# Mutating a minibinder against a TIGR00269 family protein

The starting design is a 68-residue minibinder modelled against a TIGR00269 family protein. All structures and outcomes here are computed, and none has been checked experimentally.

Target sequence: MKCGCGKKAVIFRRYEGLHLCKNCFCKSIEKRVKRTVRQNNMIKKDDRIAFGLSGGKDSSVVLYIMLQILKPMKADFFAFTIDEGIKGYRDGSIRIAKKLCKKLDVKYHIYSYKEHLGTTLDKKMEEVRKNPDLLQTNCSYCGVARRYLLNKVARDLKATKLCVGHNLDDETQTIIMNYVRGDMAKASRMGAITDYSIPKDGTFVPRIKPLRGIPEKEVTLYALLKGLDVQEDECPYASGIRFDVRDFLNSMEHKYPGIKFSVLESFDKMLPIVRTFVDKQKKKIRHCKKCGEPSSEEICNACKMWS

Starting binder: REFDFFLDFDYPDANTATLTAEDPDGKTLELTLTRDDNGTTITVVNPDADDEELFDIAVKYAARLFRR

Co-folded model of the target and the binder:
Amino acid sequence: MKCGCGKKAVIFRRYEGLHLCKNCFCKSIEKRVKRTVRQNNMIKKDDRIAFGLSGGKDSSVVLYIMLQILKPMKADFFAFTIDEGIKGYRDGSIRIAKKLCKKLDVKYHIYSYKEHLGTTLDKKMEEVRKNPDLLQTNCSYCGVARRYLLNKVARDLKATKLCVGHNLDDETQTIIMNYVRGDMAKASRMGAITDYSIPKDGTFVPRIKPLRGIPEKEVTLYALLKGLDVQEDECPYASGIRFDVRDFLNSMEHKYPGIKFSVLESFDKMLPIVRTFVDKQKKKIRHCKKCGEPSSEEICNACKMWS
Amino acid sequence: REFDFFLDFDYPDANTATLTAEDPDGKTLELTLTRDDNGTTITVVNPDADDEELFDIAVKYAARLFRR
Repeated sequence: MKCGCGKKAVIFRRYEGLHLCKNCFCKSIEKRVKRTVRQNNMIKKDDRIAFGLSGGKDSSVVLYIMLQILKPMKADFFAFTIDEGIKGYRDGSIRIAKKLCKKLDVKYHIYSYKEHLGTTLDKKMEEVRKNPDLLQTNCSYCGVARRYLLNKVARDLKATKLCVGHNLDDETQTIIMNYVRGDMAKASRMGAITDYSIPKDGTFVPRIKPLRGIPEKEVTLYALLKGLDVQEDECPYASGIRFDVRDFLNSMEHKYPGIKFSVLESFDKMLPIVRTFVDKQKKKIRHCKKCGEPSSEEICNACKMWS
Repeated sequence: REFDFFLDFDYPDANTATLTAEDPDGKTLELTLTRDDNGTTITVVNPDADDEELFDIAVKYAARLFRR
């Protein structure tokens, strides 16, 4: 099978009906990312951009491509990893992230659960299994702690933007999950940049998602073709409805190529309407009395769950 | 040897993925991945190539996409 340029293809894009060679494919990915960044005004001249590295493909690819924009701009940026303390899993991903940052000449920091929350995820989940009273919360222990630490890292290191590697599959899965759960507040905070309803006093740092228009299998292929050493992103404690939504979207994409793009585009068009509905609820942001981080409650979920 | 192998990966249903791989010489490898409650099984359907590199690349790509 051959690319339009005459070279042998490395991929067939079913949603476009095109065979692409290595060079045309990689350039098309880079072009799409750069276009997404420009069209959404993700980067300003005086930004300090934080990259969350997991050792997985998405975070590595987003850093690799974004440096093509940021280095010519002489922009201010750094990378970091959140260490949950998952034995056997996180050590390998940190080694991969350190190697990548050394290769790319990027400053790198590590923030641990143990240092900032007082314990590891492994130990917390053992405690939860032994105490049925702790199972009454609907909040994911991992998700709450990760969100809290991402914000803490950004504030401590004075980042103005947090760059995350959420790809098209991640975005569409979250869109569908929020819909079937009826969670309009979470839906209203989605978008290319997560700056809706955050206080202008700098208590939250906007997230940018340059890979949001790139299918997961194309991010994976890009990483392989560029020789990026990666580890799987999946937490051993991951479970639930997200896997069912992922499988549904994958089977729908098989039958109807391009449907994931349609999901994202339709949501982006409906987003202003969702936000109008949510604005009528007008809930104020507070600061946690224990840790000082932004919270909707007097004591934040992270402090309630991890104390 | 460069990484310009053809990789065609898809999900024909919720618990099944397929991968067709082709090296630059036209040798092919076809994998089926099936998931159940006990884990994921990888089946080589049509292994025309004895190219160890093609197999390693194909499995690596498929495993990264068809994770639990």

The binder's first strand runs along the target: Phe6 rests against target residues 9–12 and His19, Leu7 pairs backbones with target Val10, and Asp8 and Asp10 form salt bridges with target Arg14. Binder helix residues Lys60, Tyr61, Arg64 and Leu65 cover the target helix spanning Glu216 to Leu225. Beyond them, binder Arg67 reaches target Glu216 and Glu234.

## Round 1

Tyr11→Trp + Asp13→Ile + Pro24→Ile makes predicted affinity fall sharply. In the incumbent, Tyr11 lies against target Asn250, Pro24's backbone hydrogen-bonds to target Lys8, and Asp13 has no consistent partner. The variant cannot be placed reliably, leaving the cause unresolved.

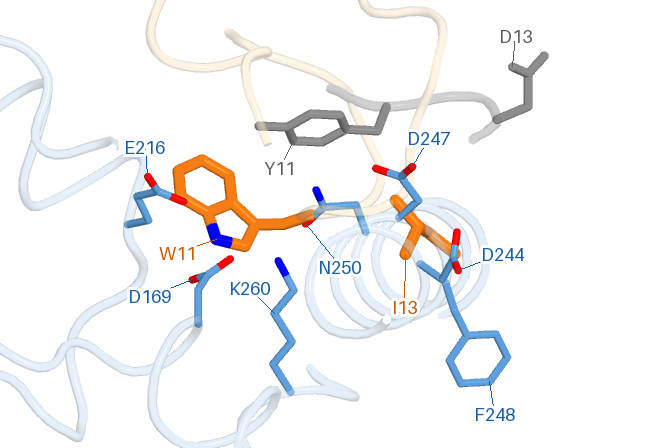
Tyr11→Trp + Asp13→Ile overlaid on the incumbent's pose near target Asp247 and Asn250, with old side chains gray, new ones orange and target residues blue. Only one of the repeated predictions is pictured each time, with dashes for its possible hydrogen bonds; only those that persist from model to model count as bonds in the text.

## Round 2

With Asp4→Gly + Phe6→Ile + Arg35→Asn, predicted affinity falls steeply, and the binder's position becomes uncertain. The mutations remove both the ring lying against the target strand and the charge paired with target Asp247. Either loss could matter, as could glycine's flexibility.

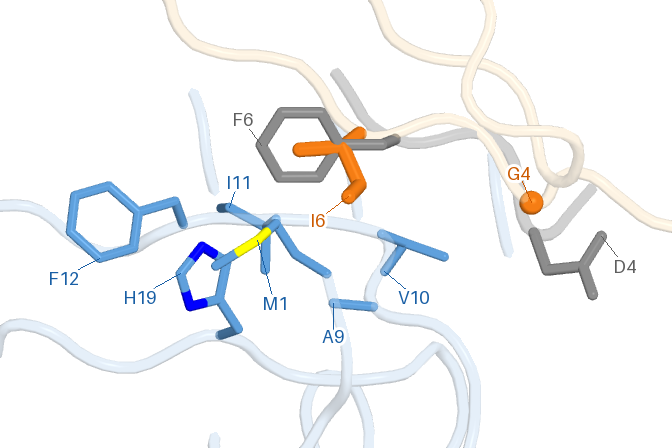
Phe6→Ile + Asp4→Gly near target Val10, Ile11 and Phe12.

## Round 3

Leu7→Phe + Asp8→Ser + Ala63→Asp brings a large fall in predicted affinity. No dependable pose emerges. Serine cannot keep the salt bridge to target Arg14, and Asp63 may repel target Glu232, but neither effect is isolated.

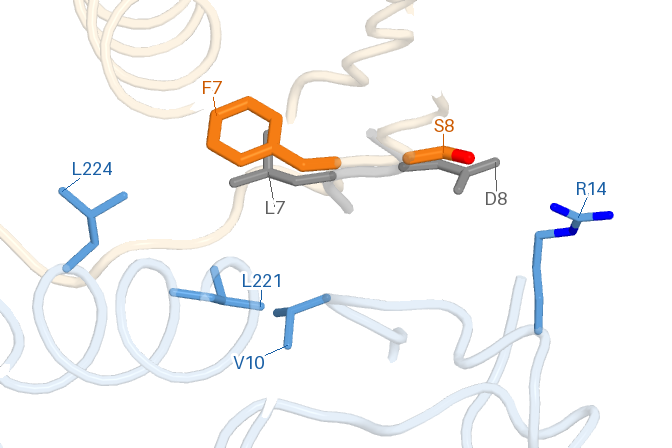
Leu7→Phe + Asp8→Ser near target Val10, Arg14 and Leu221.

## Round 4

After Phe3→Tyr + Tyr61→Met + Arg67→His, predicted affinity falls far below the incumbent's. Tyr3 only grazes target Leu225, where phenylalanine nestles. Met61 touches target Leu224 but gives up tyrosine's contacts with Lys217, Thr220 and Leu221. His67 lacks the salt bridges to target Glu216 and Glu234. All these losses may contribute.

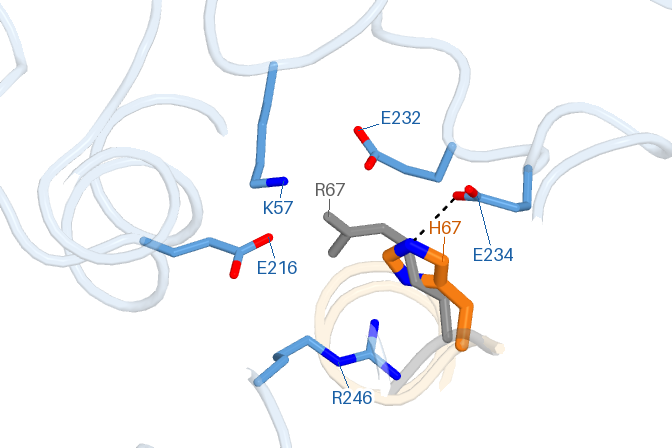
Arg67→His among target Glu216, Glu234 and Arg246.

## Round 5

Phe6→Asp alone makes predicted affinity fall sharply, with no reliable placement of the binder. A small, charged side chain probably cannot replace a broad ring against the target's nonpolar Ala9, Val10, Ile11 and Phe12.

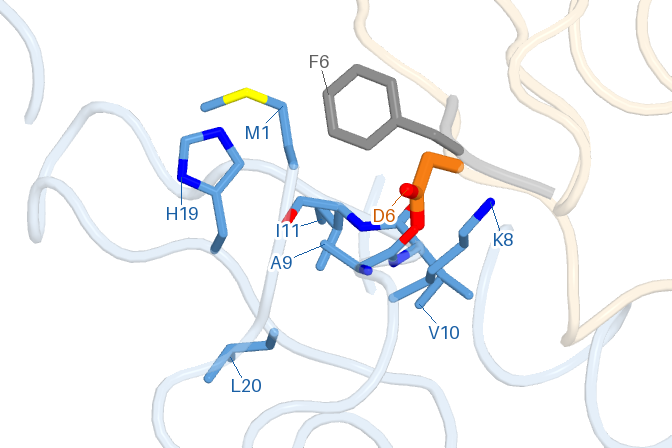
Phe6→Asp overlaid on the incumbent's pose beside target Ala9, Val10 and Ile11.

## Round 6

With Glu2→Asp + Pro12→Ile + Lys60→Arg, predicted affinity rises, and the variant becomes the incumbent. Asp2 now brushes target Lys22, Ile12 keeps proline's contact with target His254, and Arg60 loses lysine's contact with target Leu224.

Elsewhere, binder Tyr11 and Leu65 gain hydrogen bonds to target Asp247 and Arg246, respectively. Binder Arg35 and Arg67 also shed close approaches to the like-charged target Arg246 and Lys57. These indirect shifts may explain the gain, but no single mutation can be credited.

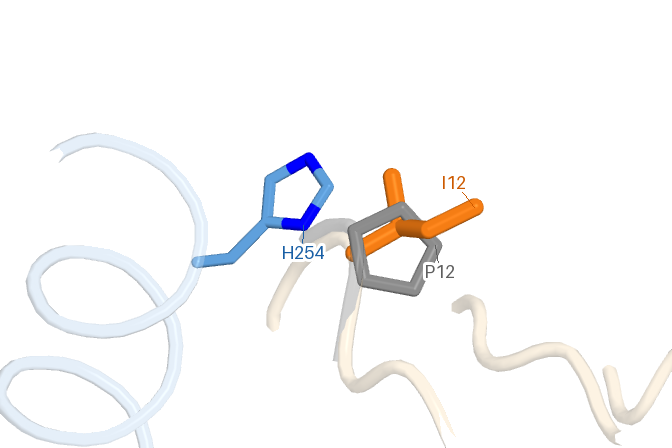
Pro12→Ile beside target His254.

## Round 7

Arg64→Leu gives a rise in predicted affinity and is carried forward. Arginine only skims its neighbours, including the target's positive Lys57 and Arg246, whereas leucine settles against target Thr220, Leu224, Val230 and Glu232. A compact hydrophobic side chain seems to suit this partly nonpolar patch. Binder Phe3 also gains a backbone hydrogen bond to target Lys22, although the hydrogen bonds gained in round 6 disappear.

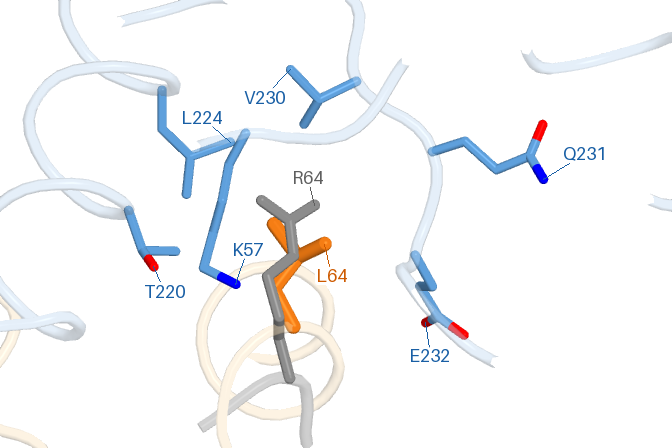
Arg64→Leu among target Thr220, Leu224, Val230 and Glu232.

## Round 8

Under Phe6→Leu, predicted affinity falls. Leucine retains target Met1, Ala9, Val10 and Ile11 as neighbours but trades Phe12 for His19, while binder Leu64 loses contact with target Leu224. Hydrophobicity alone appears insufficient at position 6, where the ring's reach and flat shape probably matter.

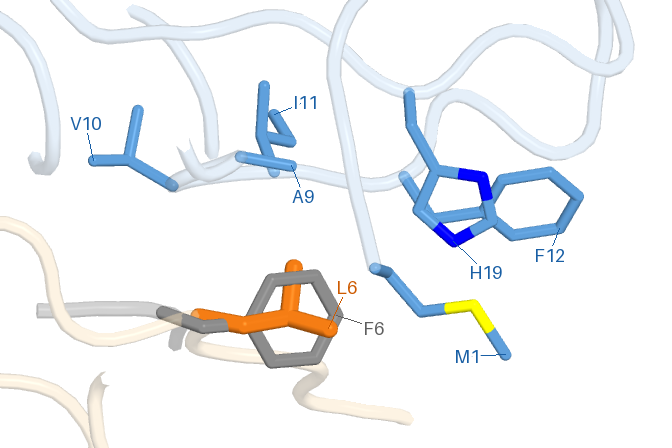
Phe6→Leu beside target Ile11, Phe12 and His19.

## Round 9

Asp10→Gln leaves predicted affinity about level, so the incumbent stays. Aspartate has a salt bridge to target Arg14 and a hydrogen bond to target His254, while glutamine scarcely reaches either. Those bonds may add little overall, perhaps because binder Asp8 also pairs with that arginine.

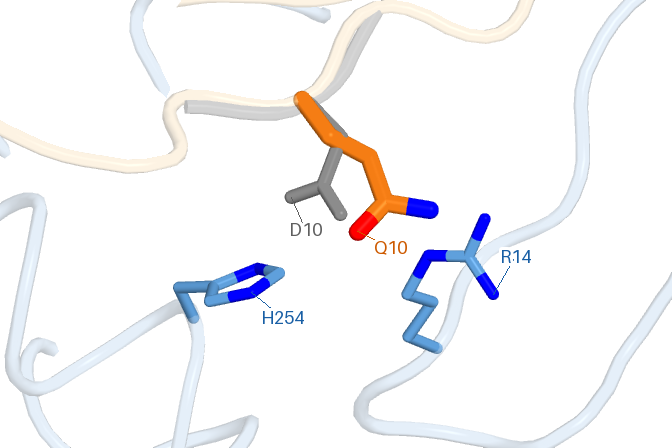
Asp10→Gln near target Arg14 and His254.

## Round 10

Phe3→Ile + Phe6→Tyr + Ala63→Leu produces a fall in predicted affinity. Ile3 keeps target Leu225 but loses Leu224 and the hydrogen bond to Lys22. Tyr6 holds the target strand but loses target Met1, and Leu63 finds no lasting partner. Thinner packing is a plausible cause, though the mutations' shares are unknown.

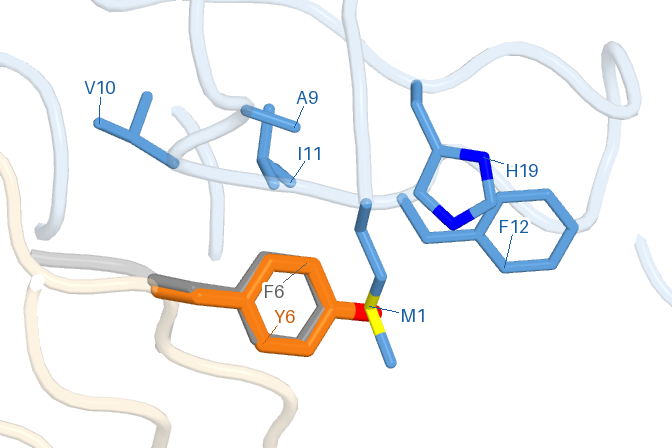
Phe6→Tyr near target Met1, Val10 and Phe12.

## Round 11

With Phe6→Leu + Arg35→Gln + Arg67→His, predicted affinity falls heavily. Leu6 again misses target Phe12, while Gln35 and His67 forfeit salt bridges to target Asp247 and Glu216. The drop exceeds that for Phe6→Leu alone, suggesting that at least one of the arginines contributes.

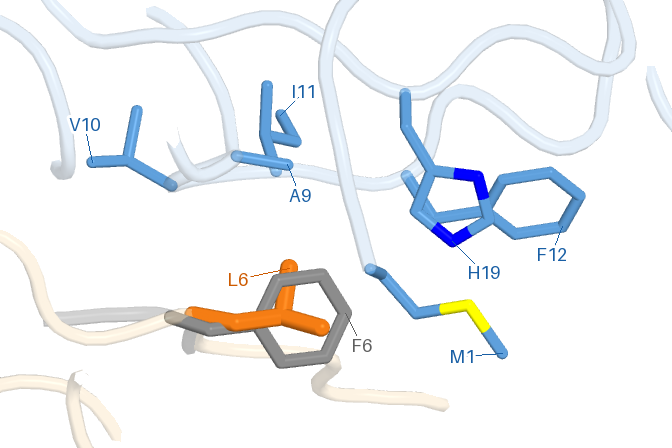
Phe6→Leu with target Met1, Ile11 and Phe12.

## Round 12

Ala63→Leu by itself leaves predicted affinity essentially unchanged and is not kept. Alanine just grazes target Glu232, and leucine makes no stable contact, so the extra bulk apparently goes unused. This points to the mutations at positions 3 and 6 as likelier causes of round 10's fall.

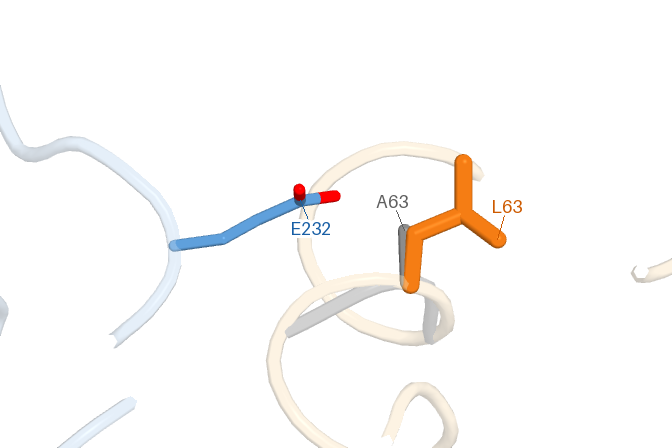
Ala63→Leu near target Glu232.

## Round 13

Leu65→Phe causes a steep fall in predicted affinity. Both side chains lie against target Glu216, Lys217 and Thr220, so the local contacts do not explain it. The larger ring may displace the binder, whose Phe3 and Arg60 lose hydrogen bonds to target Lys22 and Val230.

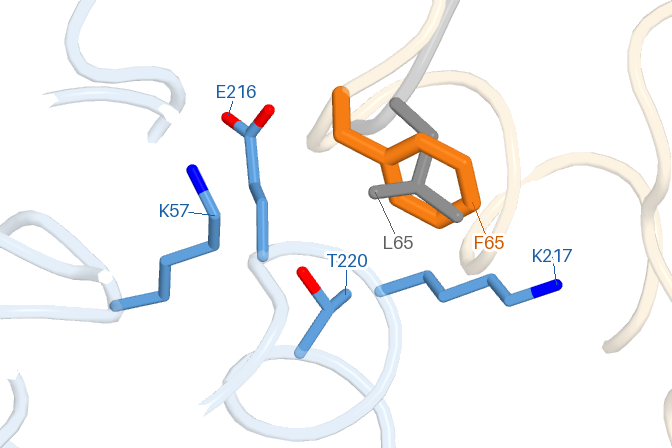
Leu65→Phe against target Glu216, Lys217 and Thr220.

## Round 14

After Leu7→Glu, predicted affinity falls sharply. Glutamate preserves the backbone pairing with target Val10 and even adds a salt bridge to target Lys217 and contact with Leu221. Partly burying a charge may cost more than these contacts return. Binder Phe3 and Tyr11 also lose backbone hydrogen bonds to the target.

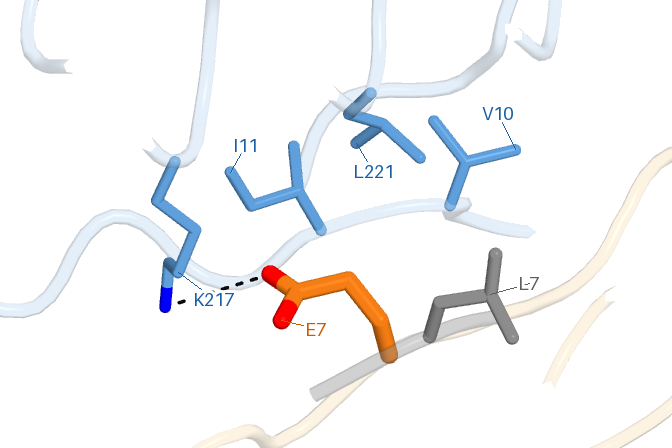
Leu7→Glu among target Val10, Lys217 and Leu221.

## Round 15

Phe3→Leu + Leu7→Ile + Tyr61→Val leads to a large fall in predicted affinity. Leu3 keeps its packing but loses the bond to target Lys22, and Ile7 preserves the backbone pairing. Val61 hardly reaches target Leu224, whereas tyrosine covers Thr220, Leu221 and Leu224 and hydrogen-bonds to Lys217's backbone. Losing tyrosine is the likeliest cause, though it is never tested alone.

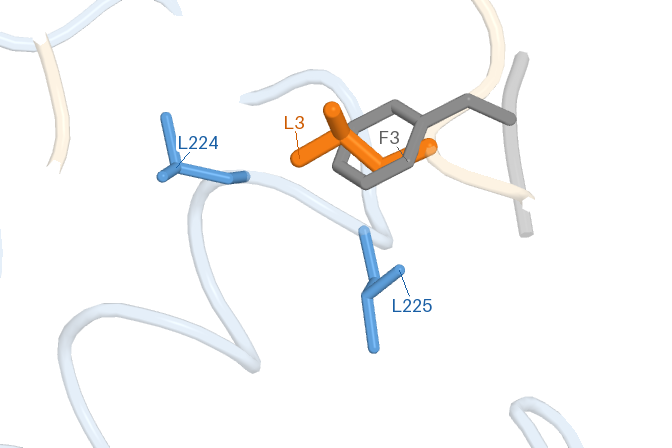
Phe3→Leu beside target Leu224 and Leu225.

## The final design

The best design comes from round 7 and carries Glu2→Asp + Pro12→Ile + Lys60→Arg + Arg64→Leu. Its predicted affinity is far above the start's, and its interface is modelled with confidence. In this model, binder Asp2 forms a salt bridge with target Lys22, and binder Arg60 contacts target Leu224 and Val230.

Final binder: RDFDFFLDFDYIDANTATLTAEDPDGKTLELTLTRDDNGTTITVVNPDADDEELFDIAVRYAALLFRR

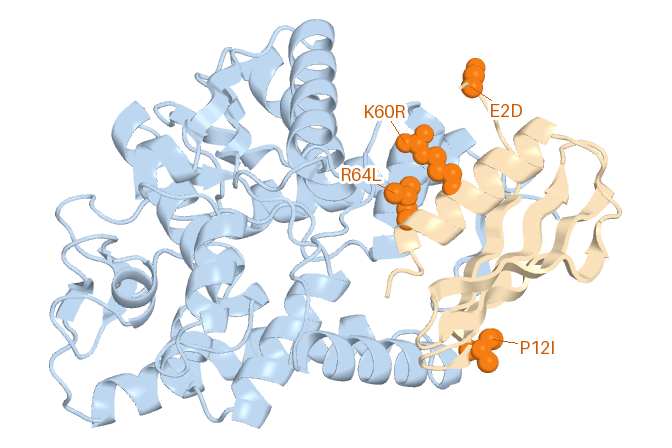
The final complex, with the target pale blue, the binder pale orange and the mutated side chains as orange spheres.

## What this target wants

The predictions favor well-fitted nonpolar side chains on the binder's strand and helix. Single mutations support phenylalanine at position 6 against the target strand, and leucine at 7, 64 and 65. Combined mutations suggest, less firmly, keeping binder Phe3 and Tyr61 against the target helix, and binder Arg35 and Arg67 opposite the target's acidic residues. Binder positions 10 and 63 each tolerate the replacement tested alone.

The predictions argue against a smaller or acidic side chain at position 6, a negative charge at 7, arginine at 64 and a bulky ring at 65. Across this interface, they appear to reward a snug fit more reliably than an added salt bridge.